# Fitting a helical minibinder to a bacterial HPt domain

The site on this bacterial HPt domain-containing protein posed a problem of mixed chemistry. Its largely helical surface placed phenylalanines and leucines among histidines, asparagines and charged residues. A binder had to cover the greasy patches without stranding polar groups away from both water and partners.

Target sequence: MDEMQSCLDVLRNNDVDVDAAVERLMGNDNLYLDFIKRLPEELNLATLRQALAQEDAESFHFHLHNLKGFAINLGIHEIADAAQAGLTEFRASQFRNITKLEGLLEEIEASGEKFASALGEIEEIEHANGES

Starting design, a 93-residue minibinder of three helices: KKEQKQLRKMLKKIKKKLKKLKKKLKKALKKLEKNPDDEEIEEEIEEVIDQLFMDYMQYNMILMKTNGPSPKMEKELKKFFKYLKKLFSKLSQ

All structures and binding outcomes here were predictions, with no experimental affinity measurements behind them. Each candidate carried mutations in the binder and was compared with the baseline, the best design up to that point.

## Candidate 1

Changing L to I at position 84 and F to L at position 88 left predicted binding about the same, and the baseline stayed. In helix 3, binder residue 84 lost a marginal contact with target F62. Binder F88 had lain against target H61, F62 and H65, whereas leucine reached only H61, suggesting that the full ring was dispensable.

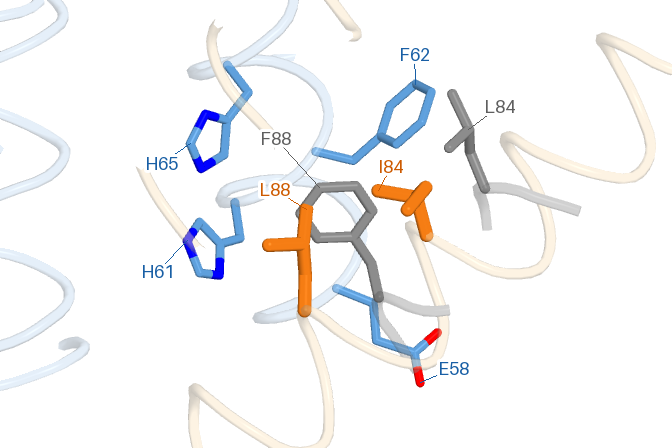
L to I at position 84 and F to L at position 88 near target H61, F62 and H65, with old side chains gray, new ones orange and target residues blue. The close-ups each come from a single predicted structure, whose polar contacts are dashed; the text follows the consensus of the predictions, so the two can differ.

## Candidate 2

With F to L at position 53 and F to Q at position 88, the binder was far less likely to bind, by the model. No reliable pose emerged. Both phenylalanines had covered target F62 and H65, so shrinking one while making the other polar may have removed too much hydrophobic surface.

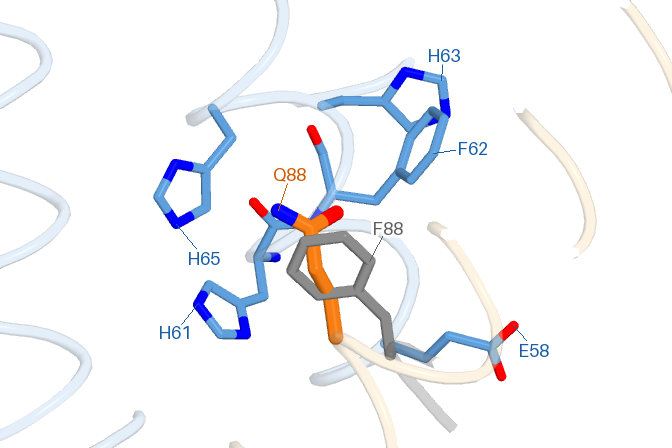
F to Q at position 88, overlaid on the baseline pose, near target H61, F62 and H65.

## Candidate 3

Mutating E to Q at position 46 and K to M at position 65 made predicted binding far less likely. Binder Q46 hydrogen-bonded to target R91 but lost glutamate's salt bridge there and its bonds to target H61 and H65. Binder M65 kept lysine's packing and reached target R38, but could not pair with target D34. The added packing apparently could not replace the charge pairs.

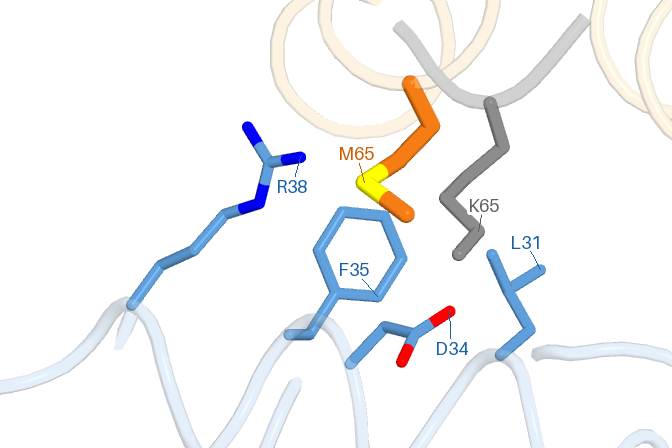
K to M at position 65 beside target L31, D34, F35 and R38.

## Candidate 4

The model judged I to N at position 49 with F to M at position 81 less likely to bind. Polar binder N49 only grazed target H65, where isoleucine had packed, and binder E46 lost its hydrogen bond to that histidine. Binder M81 still met target F62, making position 49 the likelier cause.

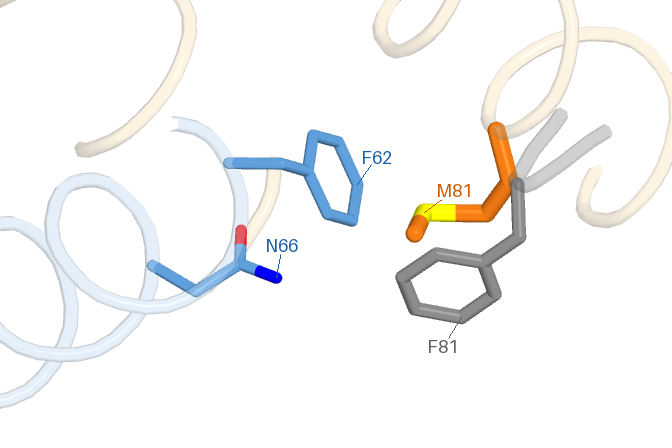
F to M at position 81 near target F62 and N66.

## Candidate 5

Together, F to Y at position 53, I to M at position 62 and L to K at position 84 were far less likely to bind, by the model. The pose became uncertain. The mutations put a hydroxyl and a charge near target F62 and altered the side chain facing target F35, but their effects could not be separated.

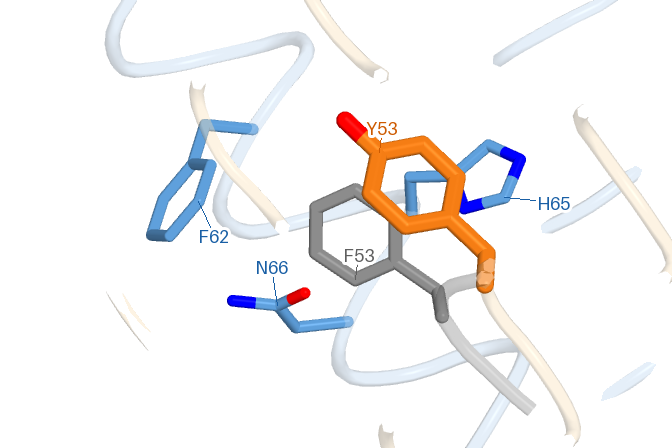
F to Y at position 53 near target F62, H65 and N66.

## Candidate 6

Binding became less likely in the model after F to H at position 53 and K to Q at position 65. Binder H53 hydrogen-bonded to target N66 but left target F62, while binder Q65 lost the salt bridge to target D34. New hydrogen bonds, which must compete with water, seemed poor compensation.

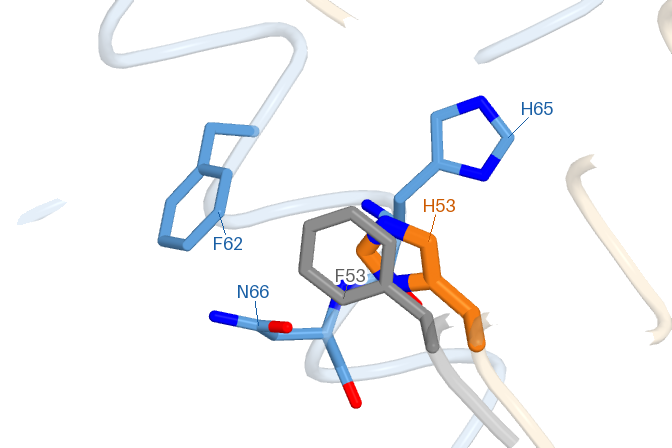
F to H at position 53 beside target F62, H65 and N66.

## Candidate 7

The pairing of E to L at position 46 and S to N at position 89 lowered the predicted likelihood of binding. Binder L46 still rested on target R91 but could form neither a salt bridge nor side-chain hydrogen bonds. Binder N89 drew back from target E58, so either site could have contributed.

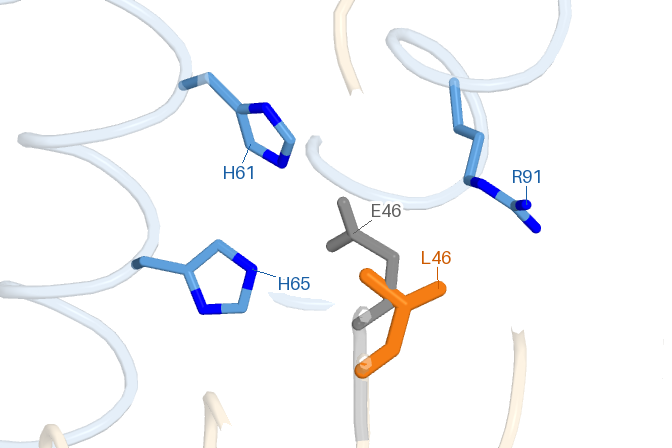
E to L at position 46 near target H61, H65 and R91.

## Candidate 8

With E to Q at position 3 and M to F at position 54, binding was about as likely, by the model, and the baseline stood. Binder residue 3 remained peripheral. The larger binder F54 added packing against target R24 and N73, but helix 1 lost contacts with target L25, N28 and L31, perhaps cancelling the gain.

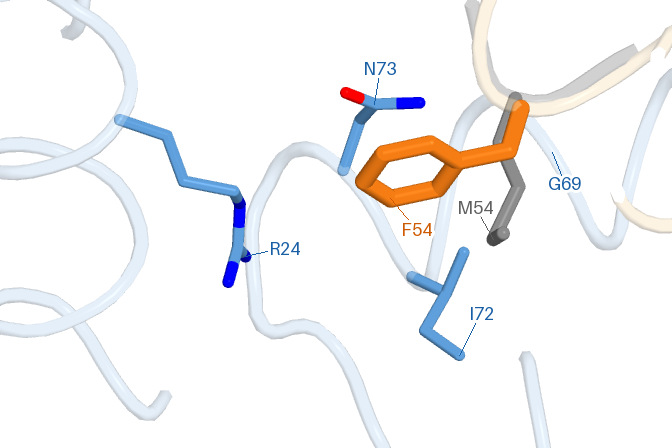
M to F at position 54 near target R24, I72 and N73.

## Candidate 9

The model found binding less likely with L to A at position 7, E to L at position 46 and S to N at position 92. The short binder A7 met target M26 instead of L31, and binder L46 again lacked the salt bridge. A hydrogen bond from binder N92 to target H61 apparently did not offset these losses.

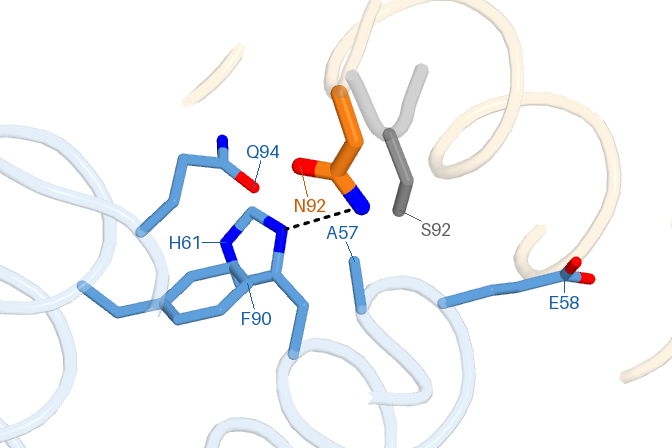
S to N at position 92 near target A57, H61 and Q94.

## Candidate 10

Changing I to L at position 49 and Q to L at position 58 made the design more likely to bind, by the model, and it became the baseline. Binder L49 only brushed target H65. Binder L58 traded contacts with target R24 and L25 for packing on N73, while binder M57 reached target G69 and binder K85 reached target F62. Helix 2 may have seated better, though neither mutation was tested alone.

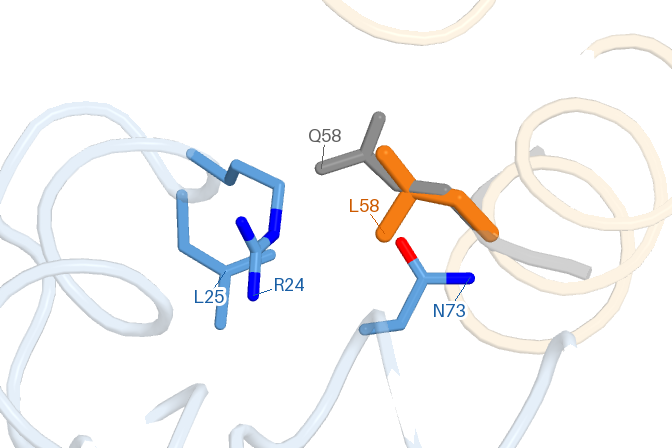
Q to L at position 58 near target R24, L25 and N73.

## Candidate 11

Predicted binding held level after E to D at position 42 and Y to W at position 56, so neither was kept. The shorter binder D42 lost a faint contact with target R91, and the bulkier binder W56 merely skimmed target N66. Both seemed too peripheral to matter much.

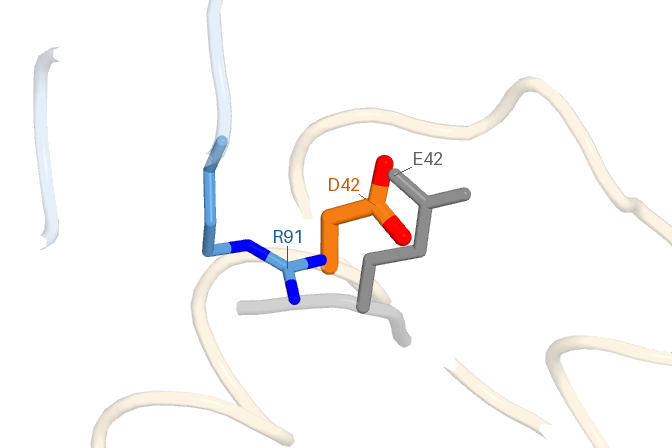
E to D at position 42 near target R91.

## Candidate 12

With M to E at position 57 and F to E at position 81, the model saw little difference, and the baseline remained. Binder E57 kept contact with target G69, added F70 and hydrogen-bonded to N66. Binder E81 lost the ring's packing on target F62. Either the effects balanced or both were small.

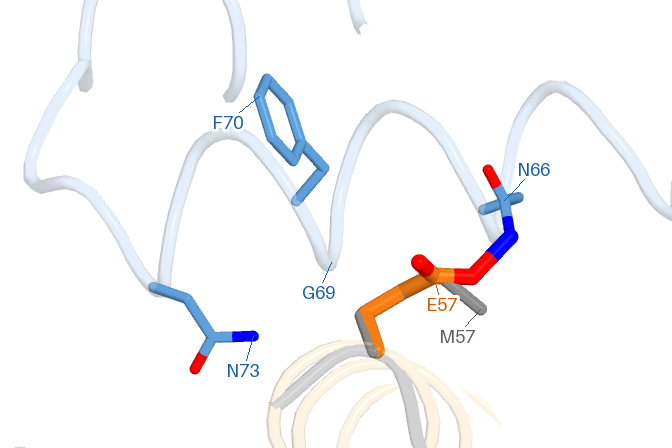
M to E at position 57 beside target N66, G69 and F70.

## Candidate 13

Combining F to S at position 53, L to F at position 58 and K to R at position 86 made predicted binding less likely. Binder F58 added contacts with target R24 and L25, and binder R86 made no stable contact. The small binder S53 lost target F62 and N66, plausibly the main cost.

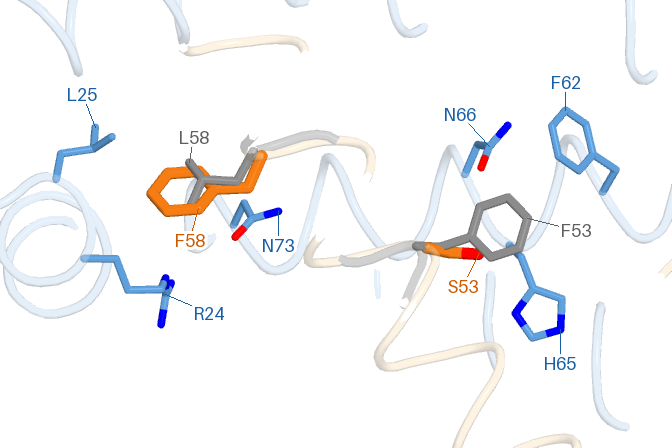
F to S at position 53 and L to F at position 58 near target R24, L25, F62, H65, N66 and N73.

## Candidate 14

A binder with I to E at position 62 and S to V at position 92 was far less likely to bind, by the model, and had no dependable pose. Binder S92 had been marginal, but binder I62 had packed against target F35. Placing a carboxylate on that hydrophobic patch was the likelier problem.

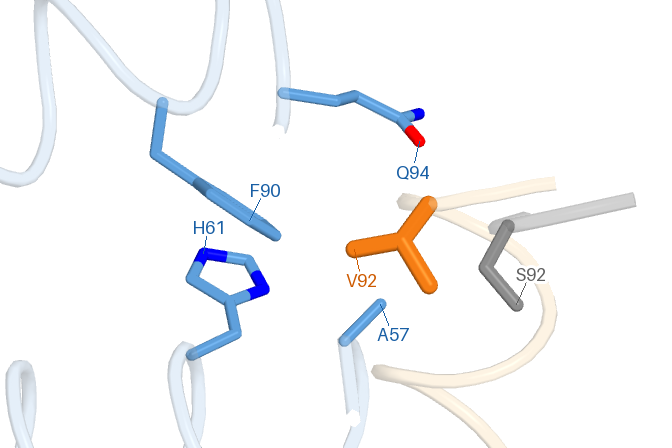
S to V at position 92 near target A57, H61 and Q94.

## Candidate 15

The modelled chance of binding fell with L to R at position 7, E to H at position 46 and L to V at position 84. Binder R7 still met target L31, binder H46 hydrogen-bonded to target R91, and binder V84 packed on target F62. Since binder E46 was only loosely engaged in this baseline, the contacts did not explain the decline.

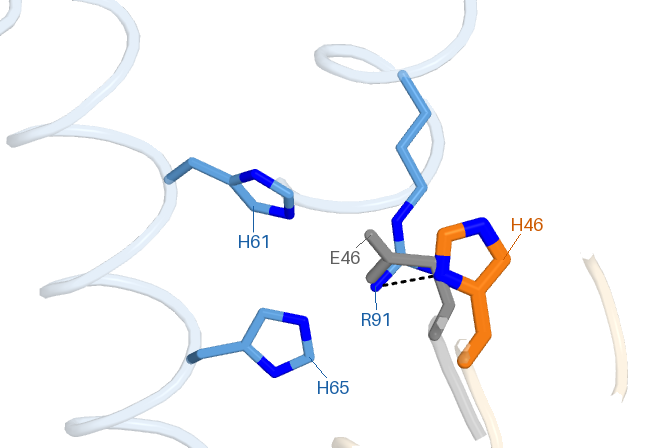
E to H at position 46 near target H61, H65 and R91.

## Candidate 16

With K to Q at position 16, F to E at position 81 and S to K at position 89, the design was more likely to bind, by the model, and replaced the baseline. Binder Q16 and E81 made no stable target contacts. Binder K89 packed against target E58, which serine had only grazed. Opposite charges may have helped, although no salt bridge appeared.

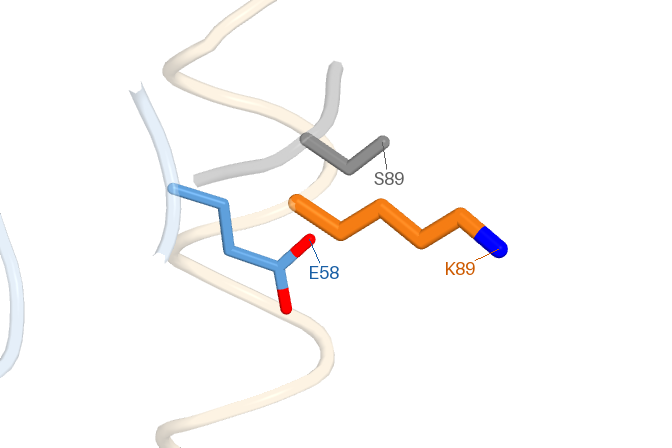
S to K at position 89 beside target E58.

## Candidate 17

The model rated Q to I at position 6, E to L at position 46 and F to Y at position 53 about as likely to bind, and none was retained. Binder I6 left target M26 and binder L46 lost its polar bonds. Binder Y53 preserved the ring's contacts and added target H61. Tyrosine could therefore be tolerated, and the salt bridge to target R91 was not always essential.

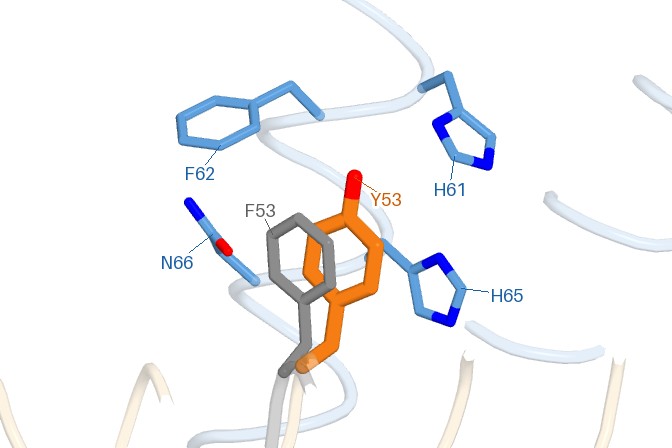
F to Y at position 53 beside target H61, F62, H65 and N66.

## Candidate 18

Mutating F to V at position 53 and K to R at position 85 left the design less likely to bind, by the model. Binder R85 gained a salt bridge to target E58, but binder V53 fell short of target F62. Losing the large ring probably outweighed the new charge pair.

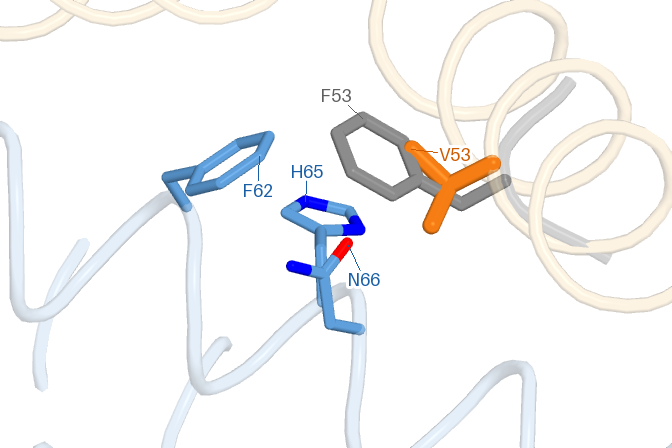
F to V at position 53 near target F62, H65 and N66.

## Candidate 19

With K to R at position 85 and F to L at position 88, binding was more likely in the model, and both mutations were kept. Binder R85 again paired with target E58, now with binder F53 intact. Binder L88 retained the contacts with target H61, F62 and H65, though binder E46 lost its hydrogen bonds to those histidines. The leucine mutation had appeared in the neutral candidate 1, which hinted that arginine supplied the gain.

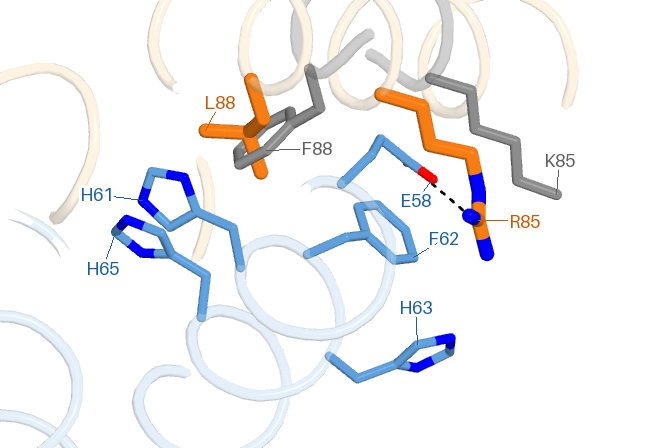
K to R at position 85 and F to L at position 88 near target E58, H61, F62 and H65.

## What the predictions favored

Candidate 19 was the best design, combining the mutations of candidates 10, 16 and 19. By the model, it was far more likely to bind than the start, and its interface was confidently predicted.

Final design: KKEQKQLRKMLKKIKQKLKKLKKKLKKALKKLEKNPDDEEIEEEIEEVLDQLFMDYMLYNMILMKTNGPSPKMEKELKKFEKYLRKLLKKLSQ

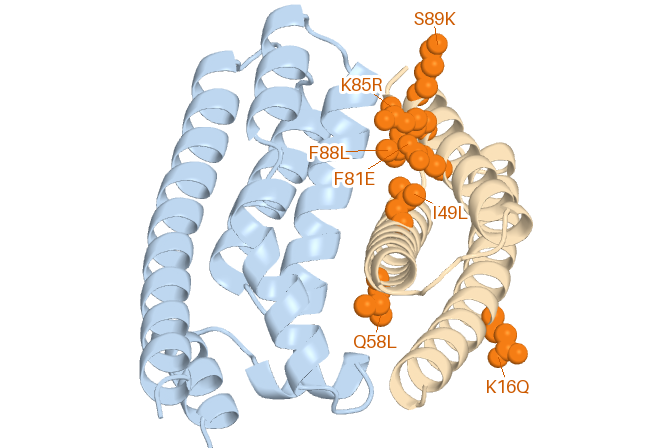
The whole final complex, with the target pale blue, the binder pale orange and side chains that differ from the start as orange spheres.

Because mutations always came in groups, these preferences remained inferences. The predictions favored a large aromatic ring at binder position 53, against target F62, H65 and N66, supported by leucine or phenylalanine at binder position 88. Binder M61 and I62 covered target F35, binder L7 and M10 met target L31, and leucine suited binder positions 49 and 58.

Around this packing, the model favored complementary charges: binder K65 with target D34, binder R85 and K89 near target E58 and, less consistently, binder E46 with target R91. Binder D50 also paired with target K68 but was never varied.

The changes to avoid, by these predictions, were a smaller side chain at binder position 53, an acid at position 62, a neutral residue at position 65 and polar amides at positions 49 and 88. Extra contacts elsewhere did not rescue designs that gave up the central aromatic ring or the charge pair with target D34.